Mutations in a nanobody modelled against a MarR family transcriptional regulator

The starting design is a 125-residue nanobody (VHH) that sits with all three CDR loops against a MarR family transcriptional regulator from Nocardioides sp., of which the sequence shown may be a single domain. All structures and binding effects described here are inferred by computation, and none has been observed experimentally.

Target sequence: MVNASGSVTEVTEVDEVTELASDLVTRAARLVRELRRRLDLPAGIRVLSVLDEFGPSTVTQLATAYSCSQPTMTGLVNQLLEQDWATKEPHPTDTRASLVVATSAGAAALARARRLNGEAIRARLEQHPSLTTEELRTTVTVLRELLAVPVPEDYE

Starting nanobody sequence: QVQLVETGGGLVQTGGSLRLSCKASGRTFDLRAMGWFRQAPGKERDFVAKIWPRSGYATYADSVKGRFTISRDNASNMVYLLMNNLKPEDTAVYYCAAQAGMATREWTPEDYDYWGQGTQVTVSS

Predicted structure:
Amino acid sequence: MVNASGSVTEVTEVDEVTELASDLVTRAARLVRELRRRLDLPAGIRVLSVLDEFGPSTVTQLATAYSCSQPTMTGLVNQLLEQDWATKEPHPTDTRASLVVATSAGAAALARARRLNGEAIRARLEQHPSLTTEELRTTVTVLRELLAVPVPEDYE
Amino acid sequence: QVQLVETGGGLVQTGGSLRLSCKASGRTFDLRAMGWFRQAPGKERDFVAKIWPRSGYATYADSVKGRFTISRDNASNMVYLLMNNLKPEDTAVYYCAAQAGMATREWTPEDYDYWGQGTQVTVSS
Repeated sequence: MVNASGSVTEVTEVDEVTELASDLVTRAARLVRELRRRLDLPAGIRVLSVLDEFGPSTVTQLATAYSCSQPTMTGLVNQLLEQDWATKEPHPTDTRASLVVATSAGAAALARARRLNGEAIRARLEQHPSLTTEELRTTVTVLRELLAVPVPEDYE
Repeated sequence: QVQLVETGGGLVQTGGSLRLSCKASGRTFDLRAMGWFRQAPGKERDFVAKIWPRSGYATYADSVKGRFTISRDNASNMVYLLMNNLKPEDTAVYYCAAQAGMATREWTPEDYDYWGQGTQVTVSS
């Protein structure tokens, strides 16, 4: 939404909300990248996270969601299969396709990875001179609520 | 903090049909798979069907395959169980259930975080 009332002035100014939202994404992405590198988590964890969000998915759907090529995703899925973190099941309406489905072992691996991420953030919080648990709670709430809003294709 | 409310149960004759509905409300963002279990008198809760949110992939207990269909309307947070060709053996309290964590193939009650209060389905001879 463009600010309409008296807001012609805001349209011509740098919008603080847009700048904060942009900075939020930039800093969150950097944090996730640093945690991934530092924690040396198994390669399939990120694919398991997509499966957590989407449920059973074809390799093509996973590749799209993960933003990689289908051959790359096939390799990652094969690693999940070898580790027994996922299985393939028949697609209910397309007999040529299979669905990748997480196993209990895969779910446990993802949960462990998420706990390690949380522990790393907790350690940073403890070293910080002034950040509080309440500020962390607010941050989580904001992210949760933003993710709950559907992304309208009609805007922008 | 999720509430699940089932509707649509009742008395039906053998060979008849019913459609159960489950409405999820509250903090539903974290919900993953949703499904149905049933419990006959004196028995444990048995898996009936479940459906994943985005893919729409569904799985069924062998005893209901071909007769029951699970479906999901994500916009309304509704899950439905269409039960056709009902048999006296289908008589049970039917419970809607939902997983808050990652959806997997697990079909046991221990893998579900939220439960409805149940709706009675009775299939007469």

Numbering runs sequentially along each chain, not by an antibody scheme. In CDR3, the binder's Met102 rests in a largely nonpolar pocket formed by target Leu48, Leu51, Asp52, Ala102, Ala107 and Leu110. Nearby, binder Thr104 lies against target Thr103, binder Arg105 forms a salt bridge with target Glu89, and binder Glu106 hydrogen-bonds to target Ser104. In CDR2, Trp52, Ser55 and Tyr57 surround the target loop at Gly55 and Pro56, while Arg54 pairs with target Glu53. In CDR1, Arg32 pairs with target Asp52, Phe29 leans on target Leu147 and Ala148, and Arg27 lies near the like charge of target Arg144.

All mutations are in the binder. Each candidate is made from, and compared with, the best design up to that point, called the parent.

Thr104Ile + Arg105Lys leaves predicted binding essentially unchanged. Lysine keeps the salt bridge to target Glu89 but gives up arginine's contact with Val101. Isoleucine only grazes target Ala102, Thr103 and Ser104, where threonine rested on Thr103, and binder Glu106 loses its hydrogen bond. These peripheral contacts appear to be adjustable, and the starting design remains the parent.

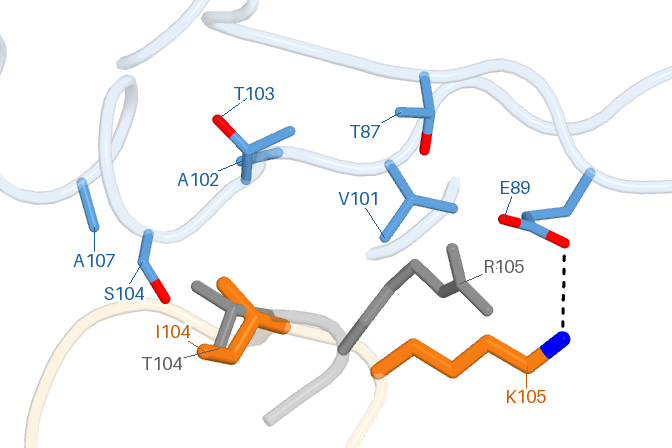
Thr104Ile + Arg105Lys near target Glu89 and Val101 to Ser104, with old side chains gray, new ones orange and target residues blue. The close-ups each come from a single predicted structure, whose polar contacts are dashed; some don't hold up in repeat predictions, and the text doesn't count them.

Arg32Trp + Arg54Tyr ranks about level with the parent. Both salt bridges, to target Asp52 and Glu53, disappear. Trp32 finds no lasting partner, whereas Tyr54 lies against Glu53 and forms a hydrogen bond with it between backbones. Binder Tyr57 leaves target Pro92 and Leu99, while binder Ser55 settles on Phe54 and the backbone of Arg27 bonds to Arg144. The new contacts may offset the lost ones, but the pair is not kept.

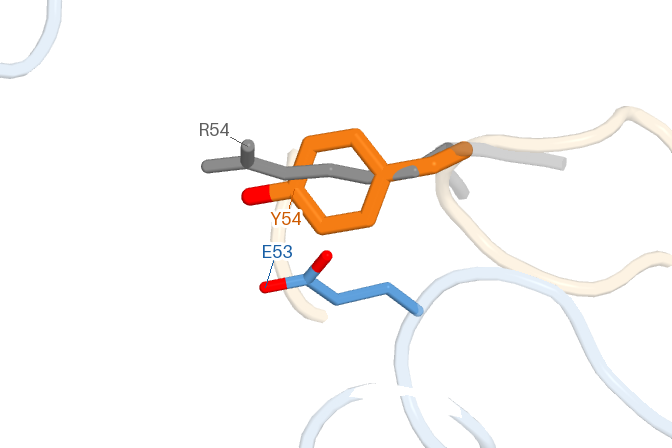
Arg54Tyr beside target Glu53, with the old binder laid onto the new pose.

With Arg32Asn + Met102Asn, the nanobody is less likely to bind, by the model. No reliable pose emerges, so the explanation rests on the old contacts. Asparagine cannot replace the salt bridge from Arg32 to target Asp52, and at 102 it offers a short polar amide to a pocket lined with leucines and alanines. Either change could be responsible.

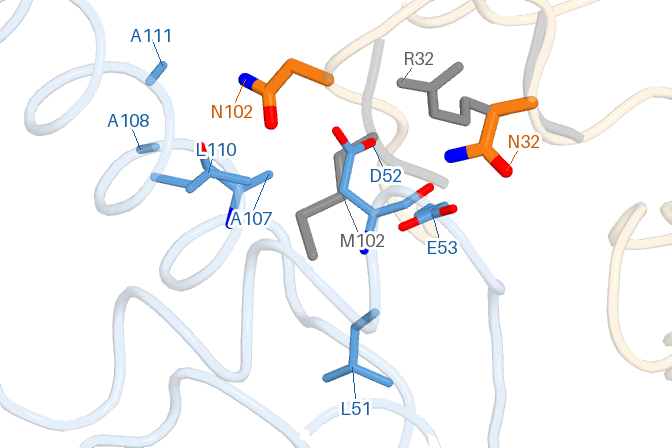
Arg32Asn + Met102Asn laid onto the parent's pose, near target Leu51, Asp52, Ala107 and Leu110.

Ser55Asn + Thr104Val improves predicted binding. Serine used its own backbone to bond with target Phe54 and also bonded to the backbone of Pro56; asparagine hydrogen-bonds to the backbone of both. Its amide is a plausible match for the exposed carbonyls of a loop. Valine keeps threonine's shape and its contact with target Thr103, without the hydroxyl. The contribution of each cannot be separated, and both pass into the new parent.

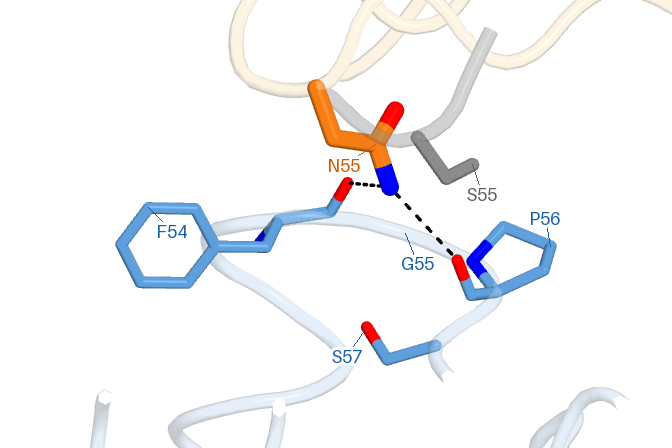
Ser55Asn beside target Phe54, Gly55, Pro56 and Ser57.

Asn55Asp ranks lower, and the model can no longer place the binder with confidence. Aspartate is nearly the same shape as asparagine, but its negatively charged side chain cannot donate hydrogen bonds. It would probably be repelled by the backbone carbonyls around target Phe54 and Pro56, which suggests a preference for a neutral donor. Asn55 stays.

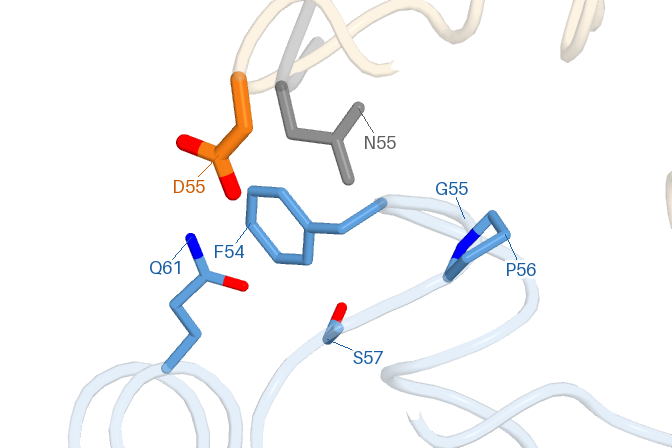
Asn55Asp laid onto the parent's pose, beside target Phe54 to Ser57 and Gln61.

For Asp30Tyr + Arg32Thr, predicted binding is sharply reduced, and the pose is uncertain. In the parent, these CDR1 residues form salt bridges, Asp30 with target Arg144 and Arg32 with target Asp52, although Arg32 also lies near the positive charge of target Arg114. The candidate removes both bridges. Since the earlier Trp32 candidate held its rank, losing the Asp52 bridge is unlikely to be the whole explanation.

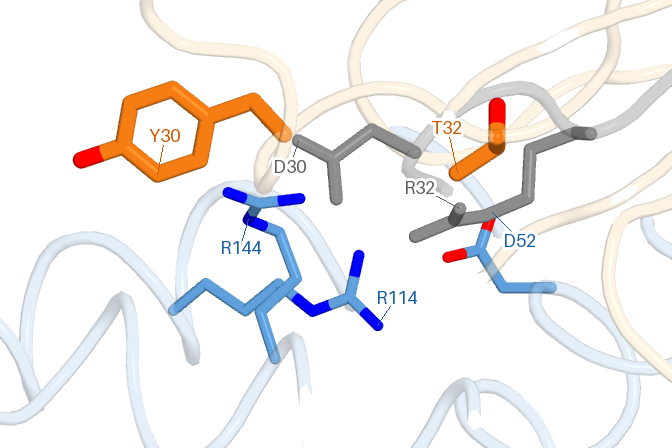
Asp30Tyr + Arg32Thr with target Asp52, Arg114 and Arg144.

Met102Leu makes the design less likely to bind, by the model. Leucine touches target Asp52 and Ala107, and its backbone bonds to Asp52, but methionine's contacts with Leu48, Leu51, Ala102 and Leu110 are gone. A new salt bridge between binder Arg27 and target Glu145 does not make up the difference. Being hydrophobic seems insufficient here, as the shorter, branched side chain fills less of the pocket. The parent keeps Met102.

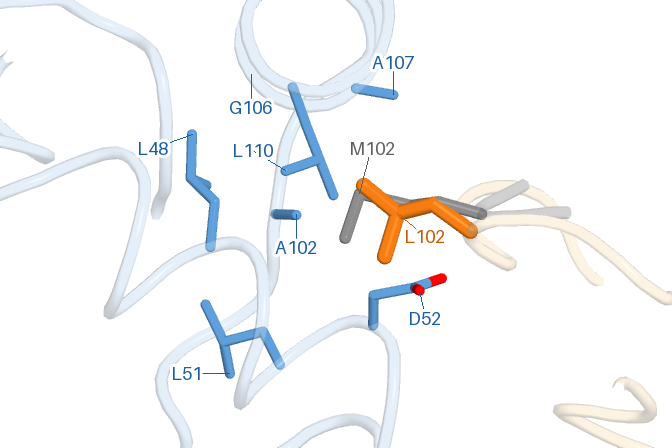
Met102Leu among target Leu48, Leu51, Asp52, Ala102, Ala107 and Leu110.

Phe29Met + Met102Phe ranks higher. Met29 covers target Leu147 and Ala148 as phenylalanine did, and Phe102 reaches every pocket residue that methionine reached. Binder Arg32 now also touches target Glu53, and binder Val104 touches Ala107. A broad, rigid ring may fill the pocket more snugly, although the gain cannot be assigned to either mutation alone. This candidate becomes the parent.

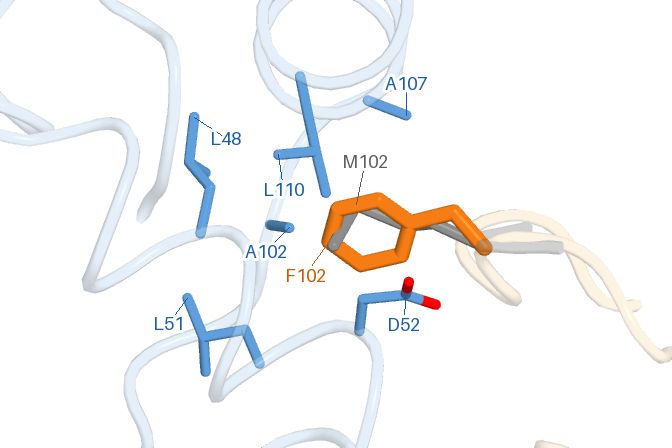
Met102Phe among target Leu48, Leu51, Asp52, Ala102, Ala107 and Leu110.

With Tyr112Val, predicted binding is improved. Neither residue at this CDR3 position makes sustained contact with the target. Elsewhere, binder Arg105 regains its salt bridge with target Glu89, which had lapsed in the parent, and Val104 loses touch with Ala107. The effect is presumably indirect, perhaps through the set of the CDR3 loop, but the contacts do not establish a cause. Val112 is carried forward.

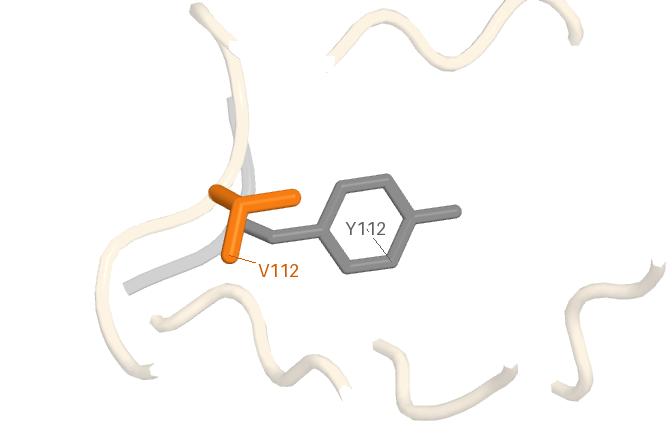
Tyr112Val, with no target residue close enough to be drawn.

Asp30Asn + Arg32Lys makes no appreciable difference to predicted binding. Asp30 by now only brushes target Arg144, and asparagine has no steady partner. Lysine preserves the salt bridge with target Asp52 but loses arginine's hydrogen bond to that residue's backbone and its contact with Glu53. Binder Met29 slips off target Ala148, Arg27 moves away from Arg144, and Val104 picks up Ser104. Either long cation appears adequate at 32, and the parent stands.

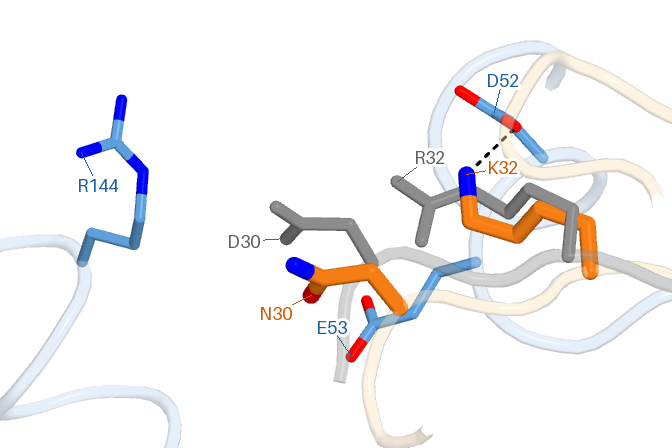
Asp30Asn + Arg32Lys near target Asp52, Glu53 and Arg144.

Trp52Tyr + Phe102Arg ranks far lower. Tyrosine still covers target Gly55 and Pro56, as tryptophan did. Arg102, however, makes only glancing contact with target Asp52 and leaves the pocket empty, and binder Val104 comes away from Ala102 and Thr103. The contacts point toward the arginine, whose charge would be costly to bury among leucines, though the tyrosine is not tested alone.

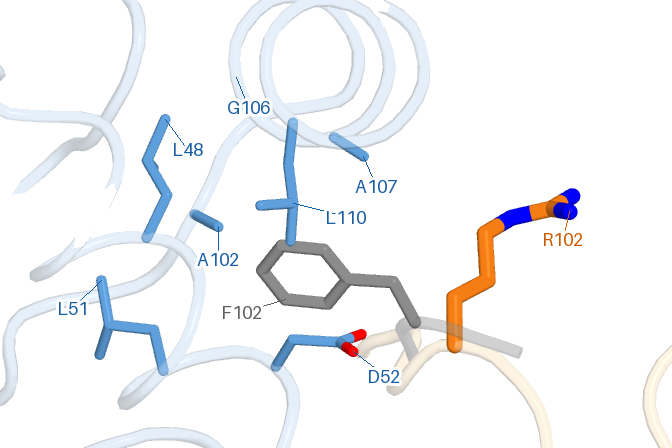
Phe102Arg with target Leu48, Leu51, Asp52, Ala102, Ala107 and Leu110.

Asp30Glu is about as likely to bind as the parent, by the model. The longer acid still only skims target Arg144, so its extra reach yields no firm salt bridge. This position seems to contribute little in the current pose, and Asp30 is retained.

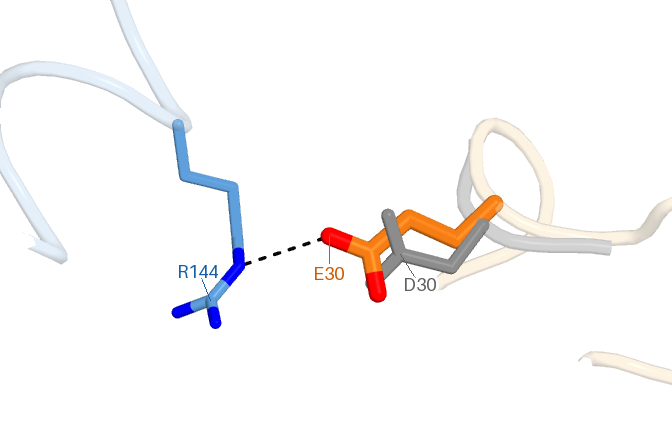
Asp30Glu near target Arg144.

Under Phe102Leu + Arg105Pro, predicted binding is greatly reduced. Leucine touches target Asp52, Ala102, Ala107 and Leu110 and bonds to Asp52 through its backbone, but it again misses Leu48 and Leu51. Proline trades the Glu89 salt bridge for contact with target Val101, and binder Val104 loses Ala102. An underfilled pocket agrees with the earlier leucine result, and proline may add to the cost by constraining the CDR3 backbone.

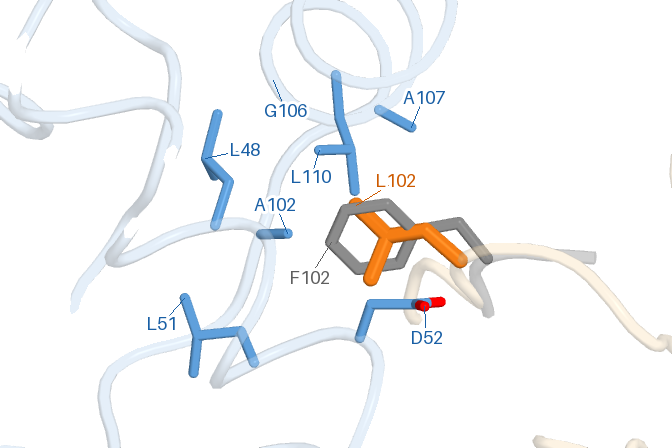
Phe102Leu among target Leu48, Leu51, Asp52, Ala102, Ala107 and Leu110.

Tyr57Trp neither raises nor lowers the ranking appreciably. Both rings lie on target Pro56, Pro92 and Leu99, a nonpolar patch well suited to an aromatic face. The larger ring finds no further partner, and Tyr57 stays.

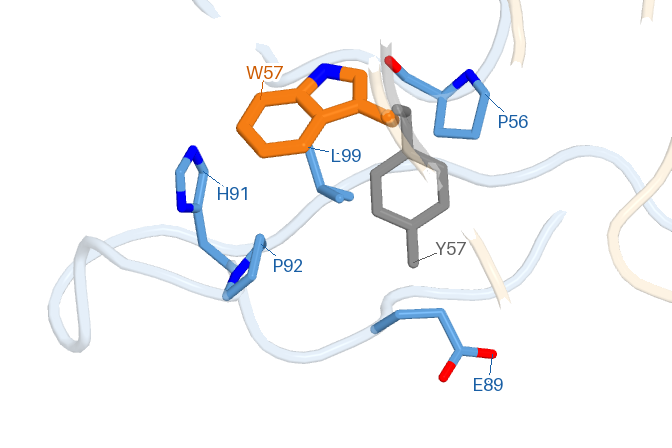
Tyr57Trp with target Pro56, Glu89, His91, Pro92 and Leu99.

The Arg32Val + Trp52Phe candidate is much less likely to bind, by the model, and has no dependable pose. Valine can supply neither the charge nor the reach that Arg32 brought to target Asp52 and Glu53, and phenylalanine offers less surface than tryptophan to Gly55 and Pro56. Weakening neighbouring holds on the same stretch of target may be too much, but their separate costs are unknown.

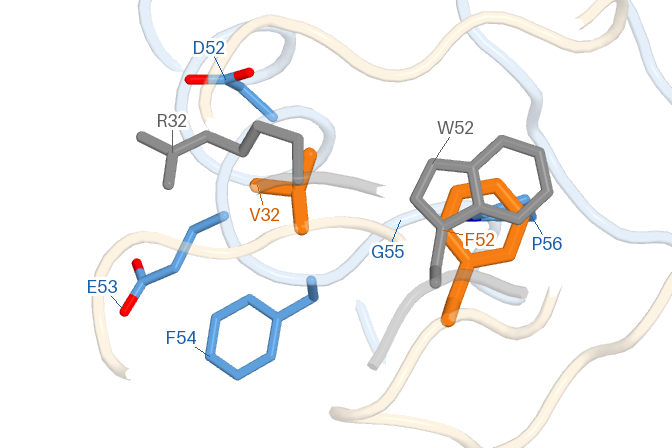
Arg32Val + Trp52Phe near target Asp52 to Pro56.

Predicted binding is effectively unchanged by Arg105Met. Methionine loses the salt bridge with target Glu89 but still lies against that residue, and it adds contact with Val101. A long neutral side chain thus appears able to stand in for the charge along these strands. The parent keeps Arg105.

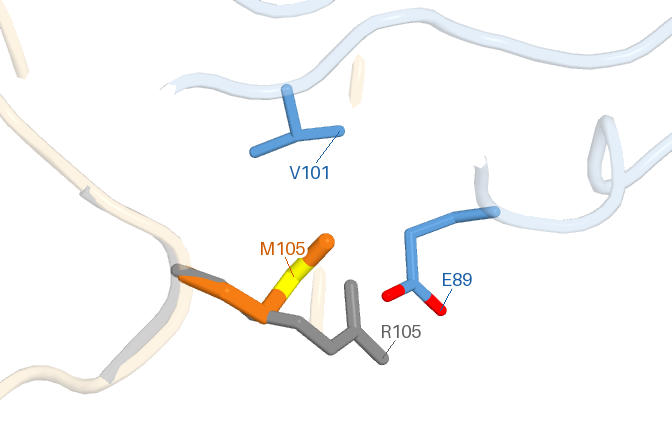
Arg105Met beside target Glu89 and Val101.

Gln99Asp ranks far below the parent. Neither side chain at this CDR3 position holds a contact with the target, yet binder Arg32 loses target Glu53 and binder Val104 loses Ala102 and Thr103. The contacts do not account for so large a drop. The new charge may disturb the loop that presents Phe102, or be unfavorable in a binder facing an acidic surface.

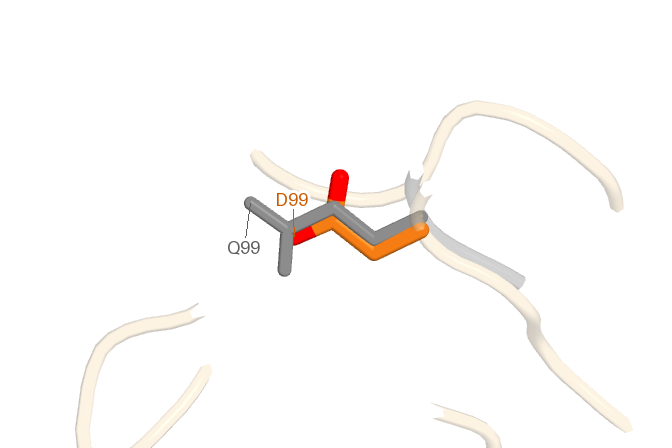
Gln99Asp, with no target residue close enough to be drawn.

Phe102Tyr strongly reduces predicted binding. The added hydroxyl hydrogen-bonds to the backbone of target Leu48, and the ring still touches Asp52, Ala102, Ala107 and Leu110. However, its nonpolar contacts with Leu48 and Leu51 are lost, and binder Val104 leaves target Ala102. The pocket apparently accommodates a polar tip poorly, even when that tip finds a partner. Phe102 is retained.

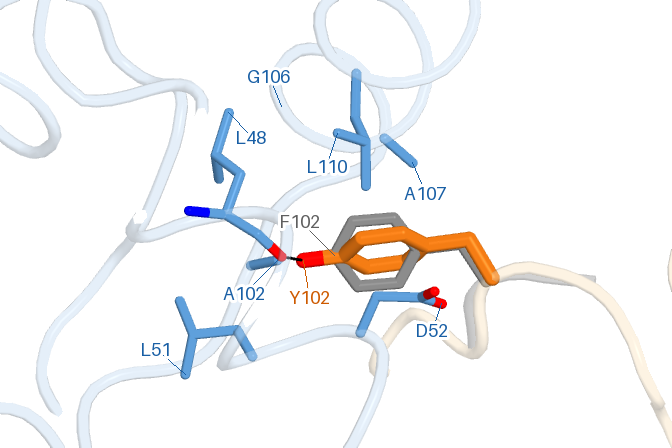
Phe102Tyr among target Leu48, Leu51, Asp52, Ala102, Ala107 and Leu110.

The best design carries Phe29Met + Ser55Asn + Met102Phe + Thr104Val + Tyr112Val. It ranks far higher than the starting design, and its predicted interface is of moderate confidence.

Final nanobody sequence: QVQLVETGGGLVQTGGSLRLSCKASGRTMDLRAMGWFRQAPGKERDFVAKIWPRNGYATYADSVKGRFTISRDNASNMVYLLMNNLKPEDTAVYYCAAQAGFAVREWTPEDVDYWGQGTQVTVSS

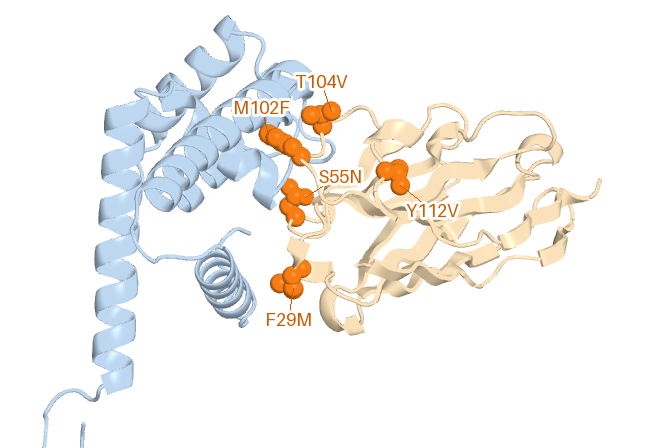
The whole final complex, with the target pale blue, the binder pale orange and the side chains that differ from the start as orange spheres.

For this target, the predictions favor a nonpolar side chain at binder position 102 that reaches Leu48 and Leu51 at the pocket, with phenylalanine in the best design and methionine also fitting. They favor a neutral hydrogen-bond donor at 55 for the backbone of target Phe54 and Pro56, flanked by tryptophan at 52 and tyrosine or tryptophan at 57. Arginine or lysine at 32 suits target Asp52, and arginine at 54 suits Glu53, although one candidate holds level with aromatics at both. At the edges, the best design places Met29 on target Ala148 and Val104 on Ala102 and Thr103, while 105 accepts a long side chain, positive or neutral, against Glu89. Away from direct contact, the model prefers valine to tyrosine at 112 and glutamine to aspartate at 99.

The predictions disfavor leucine or tyrosine at 102 and aspartate at 55 or 99. On the weaker evidence of paired mutations, they also argue against asparagine or arginine at 102, short side chains at 32, and proline at 105.